# Mutating a minibinder against acyloxyacyl hydrolase

The target is acyloxyacyl hydrolase from Pseudomonadota: MAALTLALVGLQHAHAMDVTIGVGQSSESEMVYRLGLQWDFQRSWWETSTGRLTGYWDTAYSYWQGDQTSSNHSLSLSPVFVYEFAGERFRPYIEAGIGVAAFADTEIEDRDLGSSFQFEDRLGLGVRFGADQDLGLRVIHYSNAGLKNPNDGVEVYSLYYRMGF

The starting minibinder is: NDEDEEEDELDAEEVREEAREALLFIQWILRAPLRAAGKEDKLADIDAFFDYLFDRLDRATSPAQVLAIFIDLKLWVFRRQ

Here is the predicted structure of the unmutated complex.
């Protein structure tokens, strides 16, 4: 279902793709650099003078800069719901989402993820401005949700910039 | 007025469809390895939690209620760490 839904969204919105770049620090003090693509749902709900609910699908590559160990790499895919407050020049928002990620290595510095497969869950806030720009702060947590041991988990605290085409 | 209420209910139905697809995807992924390993008690725990989320989603009429569902799922995943 979700894979079919993602494929259909991609076909319908081939030109609605936005690019993000992110820089953050993991809970293990690694620098994490993220390059992402967002596909806006292109729907909004409960539009009022206060704001609207909307969302996007996010896919991203992350580079985890190793200091004590080798660098790591991950690919992720997550649906995200966004509440965007109304505004002319600046539109604040909050977001929450959960999806999946695959890591090339199961280790992140001194943490053992337990598996290459991880859940990616986020909570974020930010501001949209101009036609297609966004600057935001996100906390993203990766864990295998107890499906395998060990499951040390890791968090990334990030600053993100988004630009639409 | 009656048009505003009808529009809000249509929006709620659309949001419920989108959110339900996302929740089903996550539930399916959580279940797959446990089903293969025959861990029925953990499958039951996942299904009970998602039944609770789906019940809340079926009652959701506002953005806050939808976001709260995904926040609670995030916290639930974190607690299983």
């Amino acid at each position: 279902m979700a894979a079919l839904t993602l494929a259909l969204v991609g076909l319908q919105h081939a030109h609605a793709m936005d690019v993000t770049i992110g820089v953050g620090q993991s809970s293990e003090s690694e620098m994490v650099y993220r390059l992402g693509l967002q596909w806006d749902f292109q729907r909004s709900w409960w539009e009022t003078s206060t704001g609207r609910l909307t969302g996007y699908w996010d896919t991203a590559y992350s580079y985890w800069q190793g200091d004590q160990t080798s660098s790591n790499h991950s690919l992720s895919l997550s649906p995200v719901f966004v509440y965007e407050f109304a505004g002319e020049r600046f539109r604040p928002y909050i977001e929450a989402g959960i999806g999946v990620a695959a890591f090339a290595d199961t280790e992140i510095e001194d943490r053992d993820l337990g598996s290459s497969f991880q859940f990616e869950d986020r909570l974020g806030l930010g501001v949209r401005f101009g036609a297609d720009q966004d600057l935001g702060l996100r906390v993203i947590h990766y864990s295998n949700a107890g499906l395998k041991n060990p499951n040390d988990g890791v968090e990334v605290y990030s600053l993100y910039y988004r630009m639409g085409f | 007025n009656d048009e505003d209420e009808e529009e809000d209910e249509l929006d709620a139905e659309e949001v419920r469809e989108e959110a339900r697809e996302a929740l089903l995807f996550i539930q399916w992924i959580l279940r797959a390895p446990l089903r293969a390993a025959g861990k029925e008690d953990k499958l039951a725990d996942i299904d009970a939690f998602f039944d609770y989320l789906f019940d809340r989603l079926d009652r959701a009429t506002s953005p806050a209620q939808v976001l709260a569902i995904f926040i609670d799922l995030k916290l639930w995943v974190f607690r299983r760490q």

All structures and binding effects described here are computed predictions, and none has been measured.

## R80I

With R80I, the binder is predicted to hold the target less firmly. R80, in the binder's third helix, hydrogen-bonds to the backbone of target A145, while its own backbone bonds to target N151. Isoleucine's side chain cannot form hydrogen bonds, which may matter, but this candidate has no reliable bound structure to inspect. The starting design remains the running best.

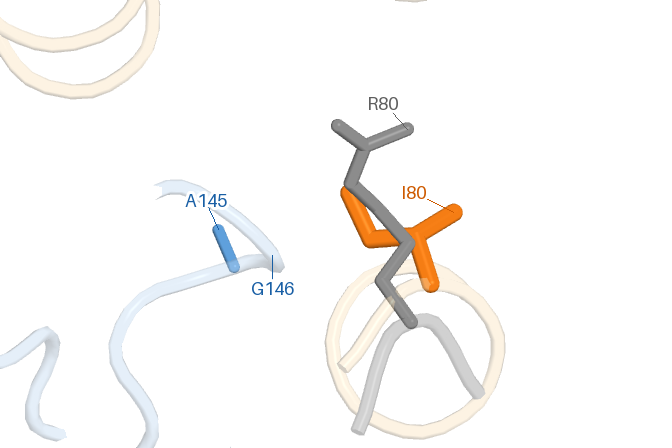
R80I near target A145 and G146, with the old side chain in gray, the new one in orange and target residues in blue. In every panel, a dashed line is a polar contact in that particular model; the text goes by what most predictions agree on, which may be fewer bonds.

## D8G, V15R and L24F

Together, D8G, V15R and L24F push predicted binding sharply downward. All lie in the binder's first helix: D8 contacts target W46, V15 nestles against target W45, W46 and L53, and L24 has no lasting partner. Putting a charge into that greasy patch could be costly, but the candidate's placement is uncertain and no mutation can be singled out.

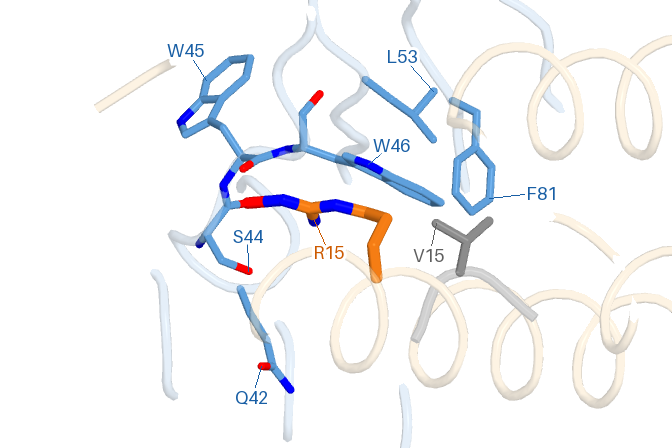
V15R among target W45, W46, L53 and F81.

## D11S

With D11S, this binder is expected to grip the target far worse. Binder D11 rests against target W45 and W46 and hydrogen-bonds to the W46 backbone. Serine may be too short to do the same, though no dependable complex emerges to check that.

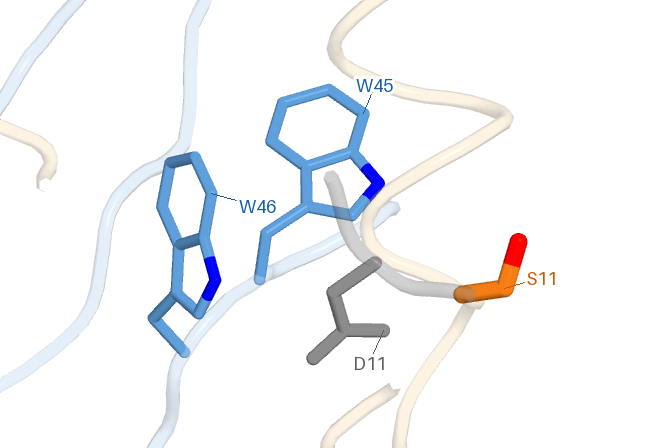
D11S beside target W45 and W46, with the variant overlaid on the earlier design's pose.

## P63Q

With P63Q, the modelled binder holds the target much less firmly. P63, in the binder's third helix, fits against target W46, L53 and Y83. A flexible, polar glutamine probably suits this hydrophobic spot less well than a compact ring, although where it would sit is unresolved.

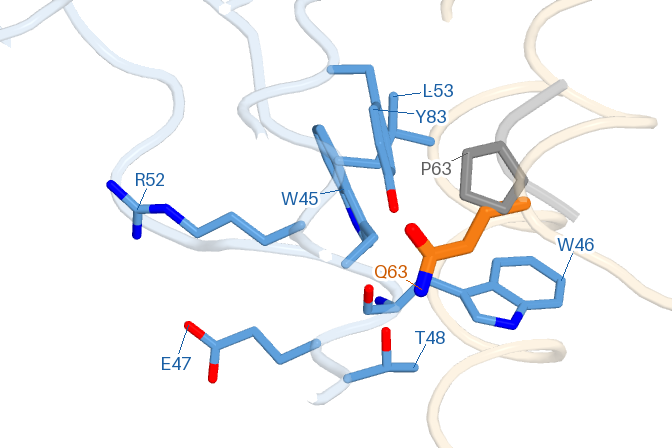
P63Q near target W46, L53 and Y83.

## A60Y

Basically, A60Y pushes predicted binding downward. A60 sits in a binder loop without a consistent target partner, and the candidate cannot be placed reliably, so the contacts offer no explanation.

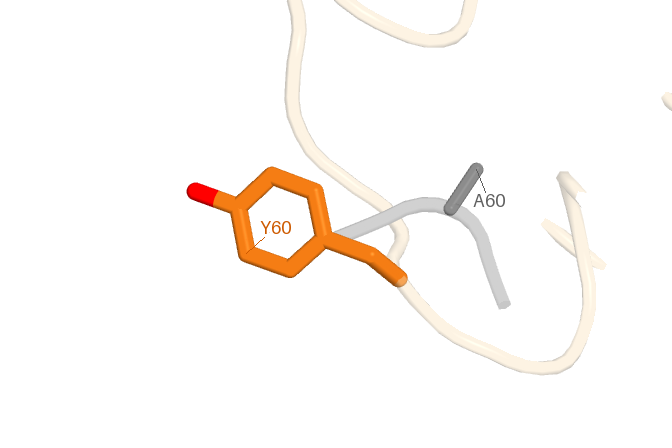
A60Y, with no target residue close enough to draw.

## F25D

With F25D, this binder's computed grip stays about the same. In the binder's first helix, F25 touches target V100, whereas D25 touches target A2. Binder E18 also loses contact with target W45. The aromatic ring seems dispensable here, but the mutation is not carried forward.

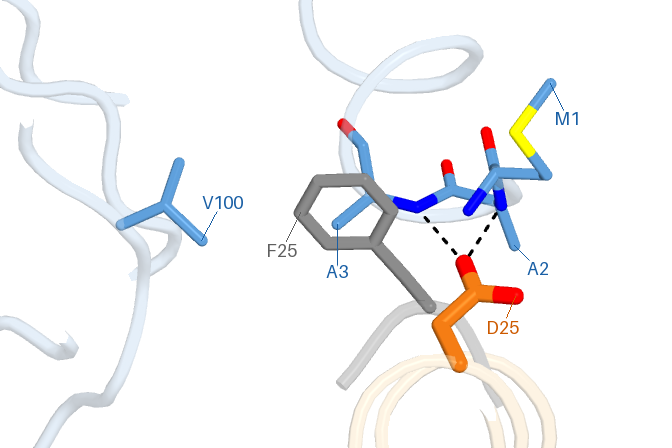
F25D with target M1, A2, A3 and V100.

## L24K, L30Y and Q81S

With L24K, L30Y and Q81S, the binder is predicted to hold the target about as firmly. Binder position 24 still has no regular partner, and Y30 keeps target F119 while trading L147 for A145. At the binder's tip, S81 gives up glutamine's hydrogen bonds to target H141 and the D152 backbone. Those bonds may count for little, or the other mutations may compensate. None is kept.

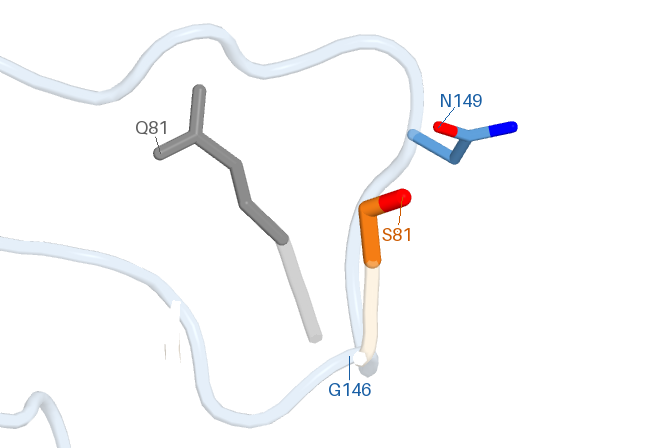
Q81S near target G146 and N149, with the old binder overlaid on the new pose.

## A60G

A60G pushes expected binding steeply downward. Again there is no trustworthy complex, and no established contact at this position to lose. Since both a larger and a smaller residue fare worse, alanine may help maintain the shape of the binder's loop.

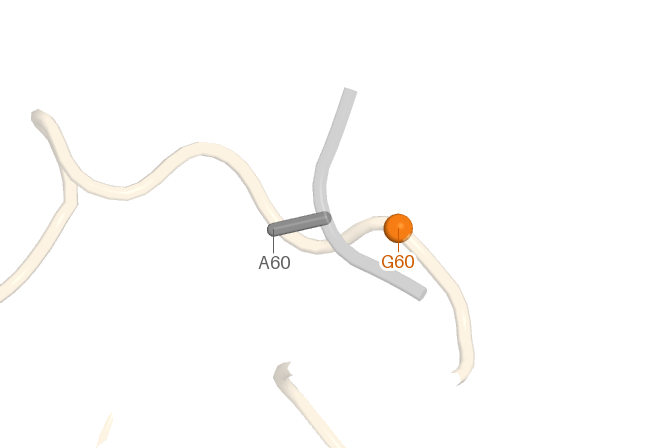
A60G overlaid on the earlier design's pose, with no target residue near enough to show.

## A12V, F25M and V77H

With A12V, F25M and V77H, this binder is predicted to grip far worse. Binder A12, F25 and V77 normally meet target W46, V100 and A145, respectively. Extra bulk at 12 or 77 might crowd the interface, but the mutations come together and their new contacts are uncertain.

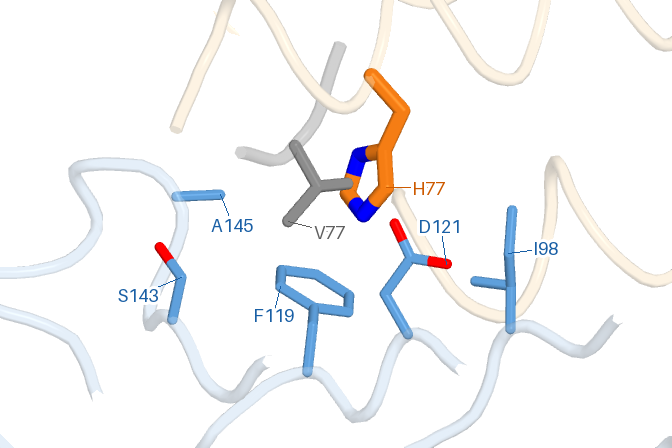
V77H among target I98, F119, D121 and A145.

## A12I, F25D and K74R

With A12I, F25D and K74R, the binder's modelled hold is much weaker. In the running best, A12 touches target W46 and K74 forms a salt bridge with target D121. The candidate has no convincing bound arrangement. F25D alone changes little, so suspicion falls on the two enlarged side chains or on the combination.

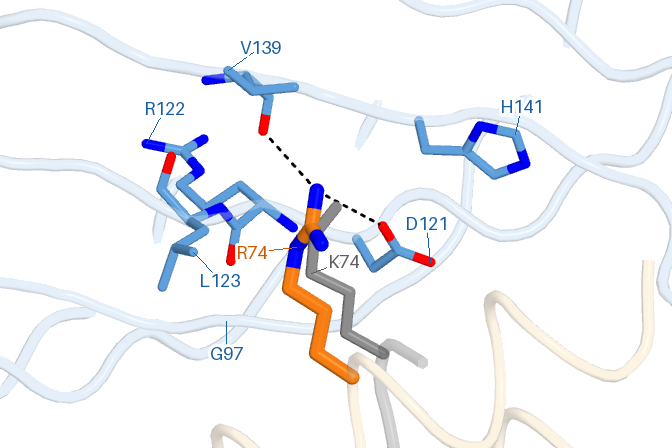
K74R beside target D121, R122 and L123.

## P33F

Basically, P33F pushes predicted binding strongly upward. In the binder's first helix, P33 reaches only target L147, while F33 also reaches S115 and F117. Elsewhere, binder F25 picks up target W57 and L77, although binder K74 loses its hydrogen bond to the target D121 backbone.

The aromatic ring plausibly covers this largely hydrophobic patch better, and removing proline may also steady the helix. This candidate becomes the running best.

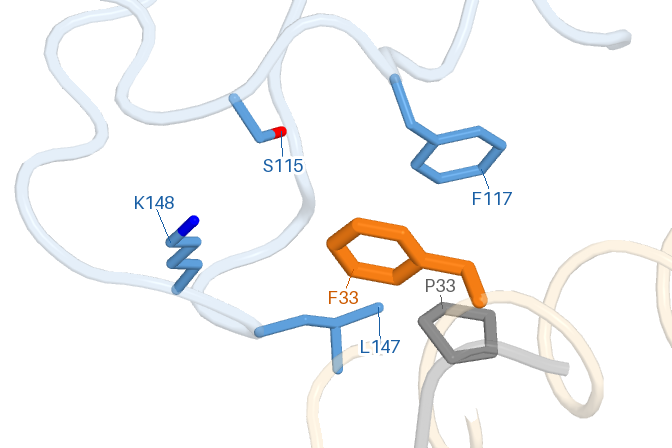
P33F near target S115, F117 and L147, with the old binder overlaid on the new pose.

## E18K

With E18K, this binder is expected to grip about the same. Binder E18 lies against target W45, and K18 keeps that contact while adding F41. Reversing the charge has little effect, suggesting that this first-helix position mainly offers its carbon chain to the rings. E18 stays.

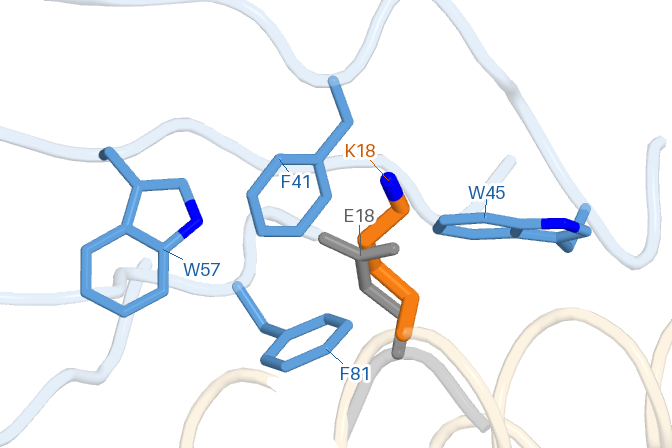
E18K beside target F41, W45, W57 and F81.

## K74D

With K74D, the binder is predicted to hold the target much more firmly. That is surprising: binder K74 forms a salt bridge with target D121 and touches R122 and L123, whereas D74 places a negative charge beside the negative D121.

Meanwhile, binder F25 gains target V100, binder V77 gains target D121, and binder K39 hydrogen-bonds to the target L147 backbone. Perhaps a shorter side chain lets the binder settle better, but the local contacts do not explain the gain. K74D joins P33F in the running best.

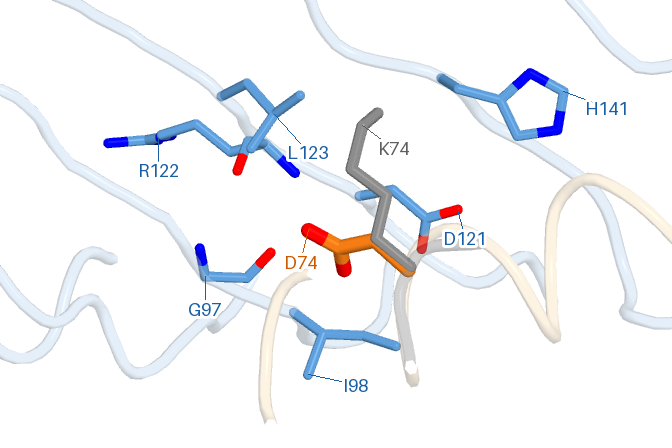
K74D near target D121, R122 and L123.

## F33P, K39G and D74K

Together, F33P, K39G and D74K push computed binding far downward. Binder P33 loses target F117 and only grazes L147, binder G39 loses the loop's hydrogen bond to L147, and binder K74 regains its salt bridge. Undoing both earlier gains probably accounts for much of the drop, leaving the effect of K39G unknown.

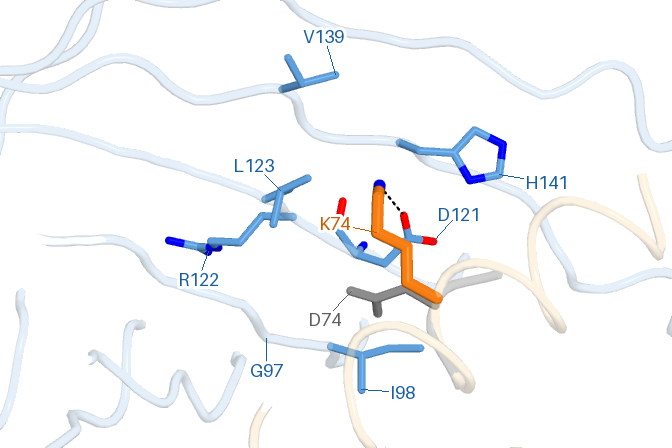
D74K near target D121, R122, L123 and H141.

## E18V

With E18V, this binder's predicted grip is about the same. In the current running best, E18 touches target F41, W45 and F81, and valine does likewise. Acidic, basic and nonpolar residues all seem acceptable here, and the running best is unchanged.

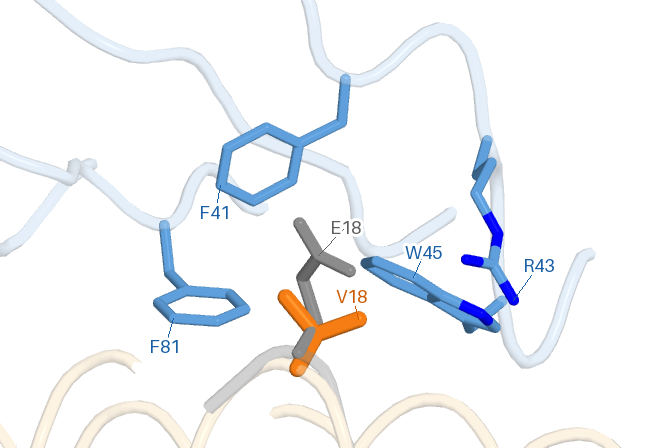
E18V among target F41, R43, W45 and F81.

## P63I

With P63I, the binder is expected to hold the target far less firmly. Isoleucine keeps target W46 but loses L53 and Y83, and nearby binder V66 loses target W46 and L53. Since polar glutamine and hydrophobic isoleucine both fare badly, proline's shape or backbone constraint is probably what counts.

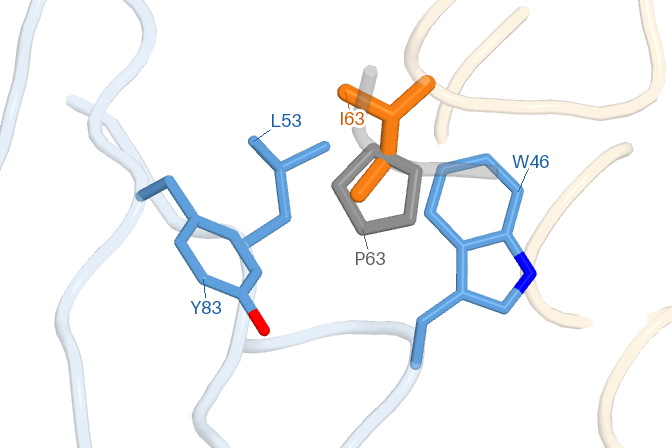
P63I beside target W46, L53 and Y83.

## D8V, D11Y and F70I

As a group, D8V, D11Y and F70I push modelled binding downward. Binder positions 8 and 11 lose their hydrogen bonds to target W46, and binder E14 lets go of target R43 and W45. In the third helix, binder I70 keeps target F81 but trades I98 for A96 and G97. The lost polar contacts are a plausible cause, though no mutation is isolated.

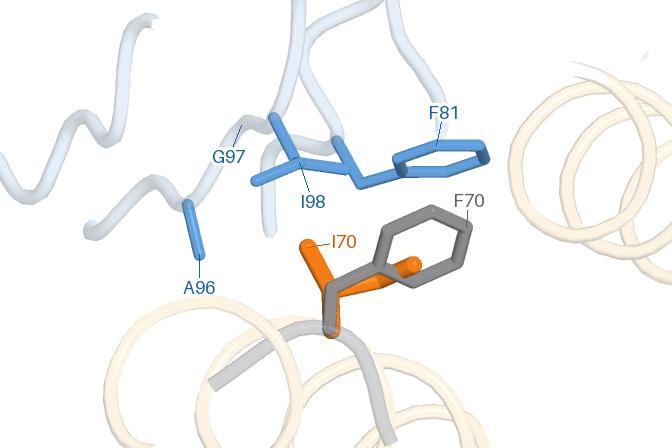
F70I with target F81, A96, G97 and I98.

## I29W, L34A and A37N

With I29W, L34A and A37N, this binder is predicted to grip the target better. Along the binder's first helix, W29 keeps target V100 and F117 and adds F119, A34 still touches target L147, and N37 makes a new contact with target K148. Binder F33 also gains target S115 and N144, though some contacts disappear, including binder R80's hydrogen bond to target A145.

Tryptophan's broad ring may suit the neighboring phenylalanines, but the credit belongs to the set. All three mutations are carried forward.

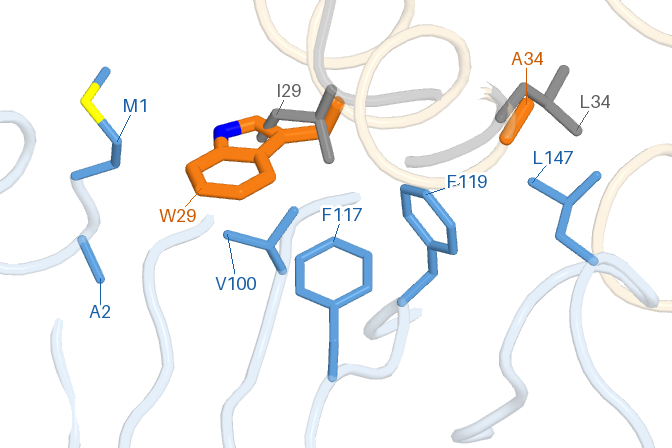
I29W and L34A near target V100, F117, F119 and L147.

## I29W, P33F, L34A, A37N and K74D together

The best design overall carries these five mutations, has a confidently modelled interface, and is predicted to bind far better than the start.

Its sequence is: NDEDEEEDELDAEEVREEAREALLFIQWWLRAFARANGKEDKLADIDAFFDYLFDRLDRATSPAQVLAIFIDLDLWVFRRQ

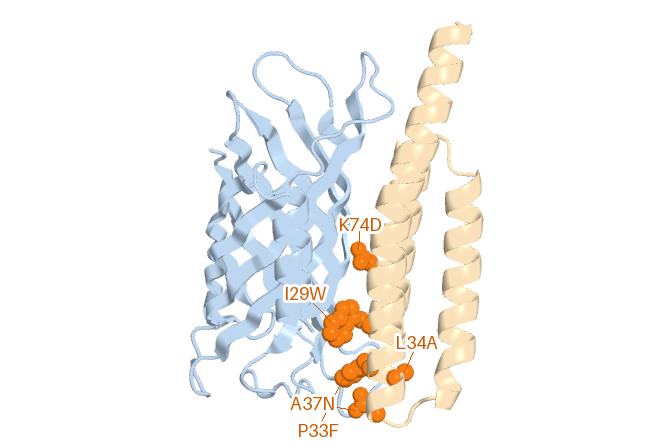
The final complex, with the target in pale blue, the binder in pale orange and side chains that differ from the start as orange spheres.

## What this target wants from a binder

Around target W45, W46, L53 and Y83, the predictions favor a hydrogen-bonding aspartate at binder position 11 and proline at 63. Keeping binder D8 and the small, nonpolar A12 and V15 also looks sensible, though that evidence comes from combined mutations.

Near target F117, F119 and L147, they favor phenylalanine at binder position 33 and, as a package, W29, A34 and N37. In the binder's third helix, they prefer a short aspartate to lysine at 74, despite the like charge on target D121, and arginine to isoleucine at 80. Binder position 18 is permissive, and 25 tolerates aspartate in the starting design.

The binder changes that the predictions most clearly advise against are serine at 11, glutamine or isoleucine at 63, and glycine or tyrosine at 60, where alanine appears to matter without any persistent contact with the target.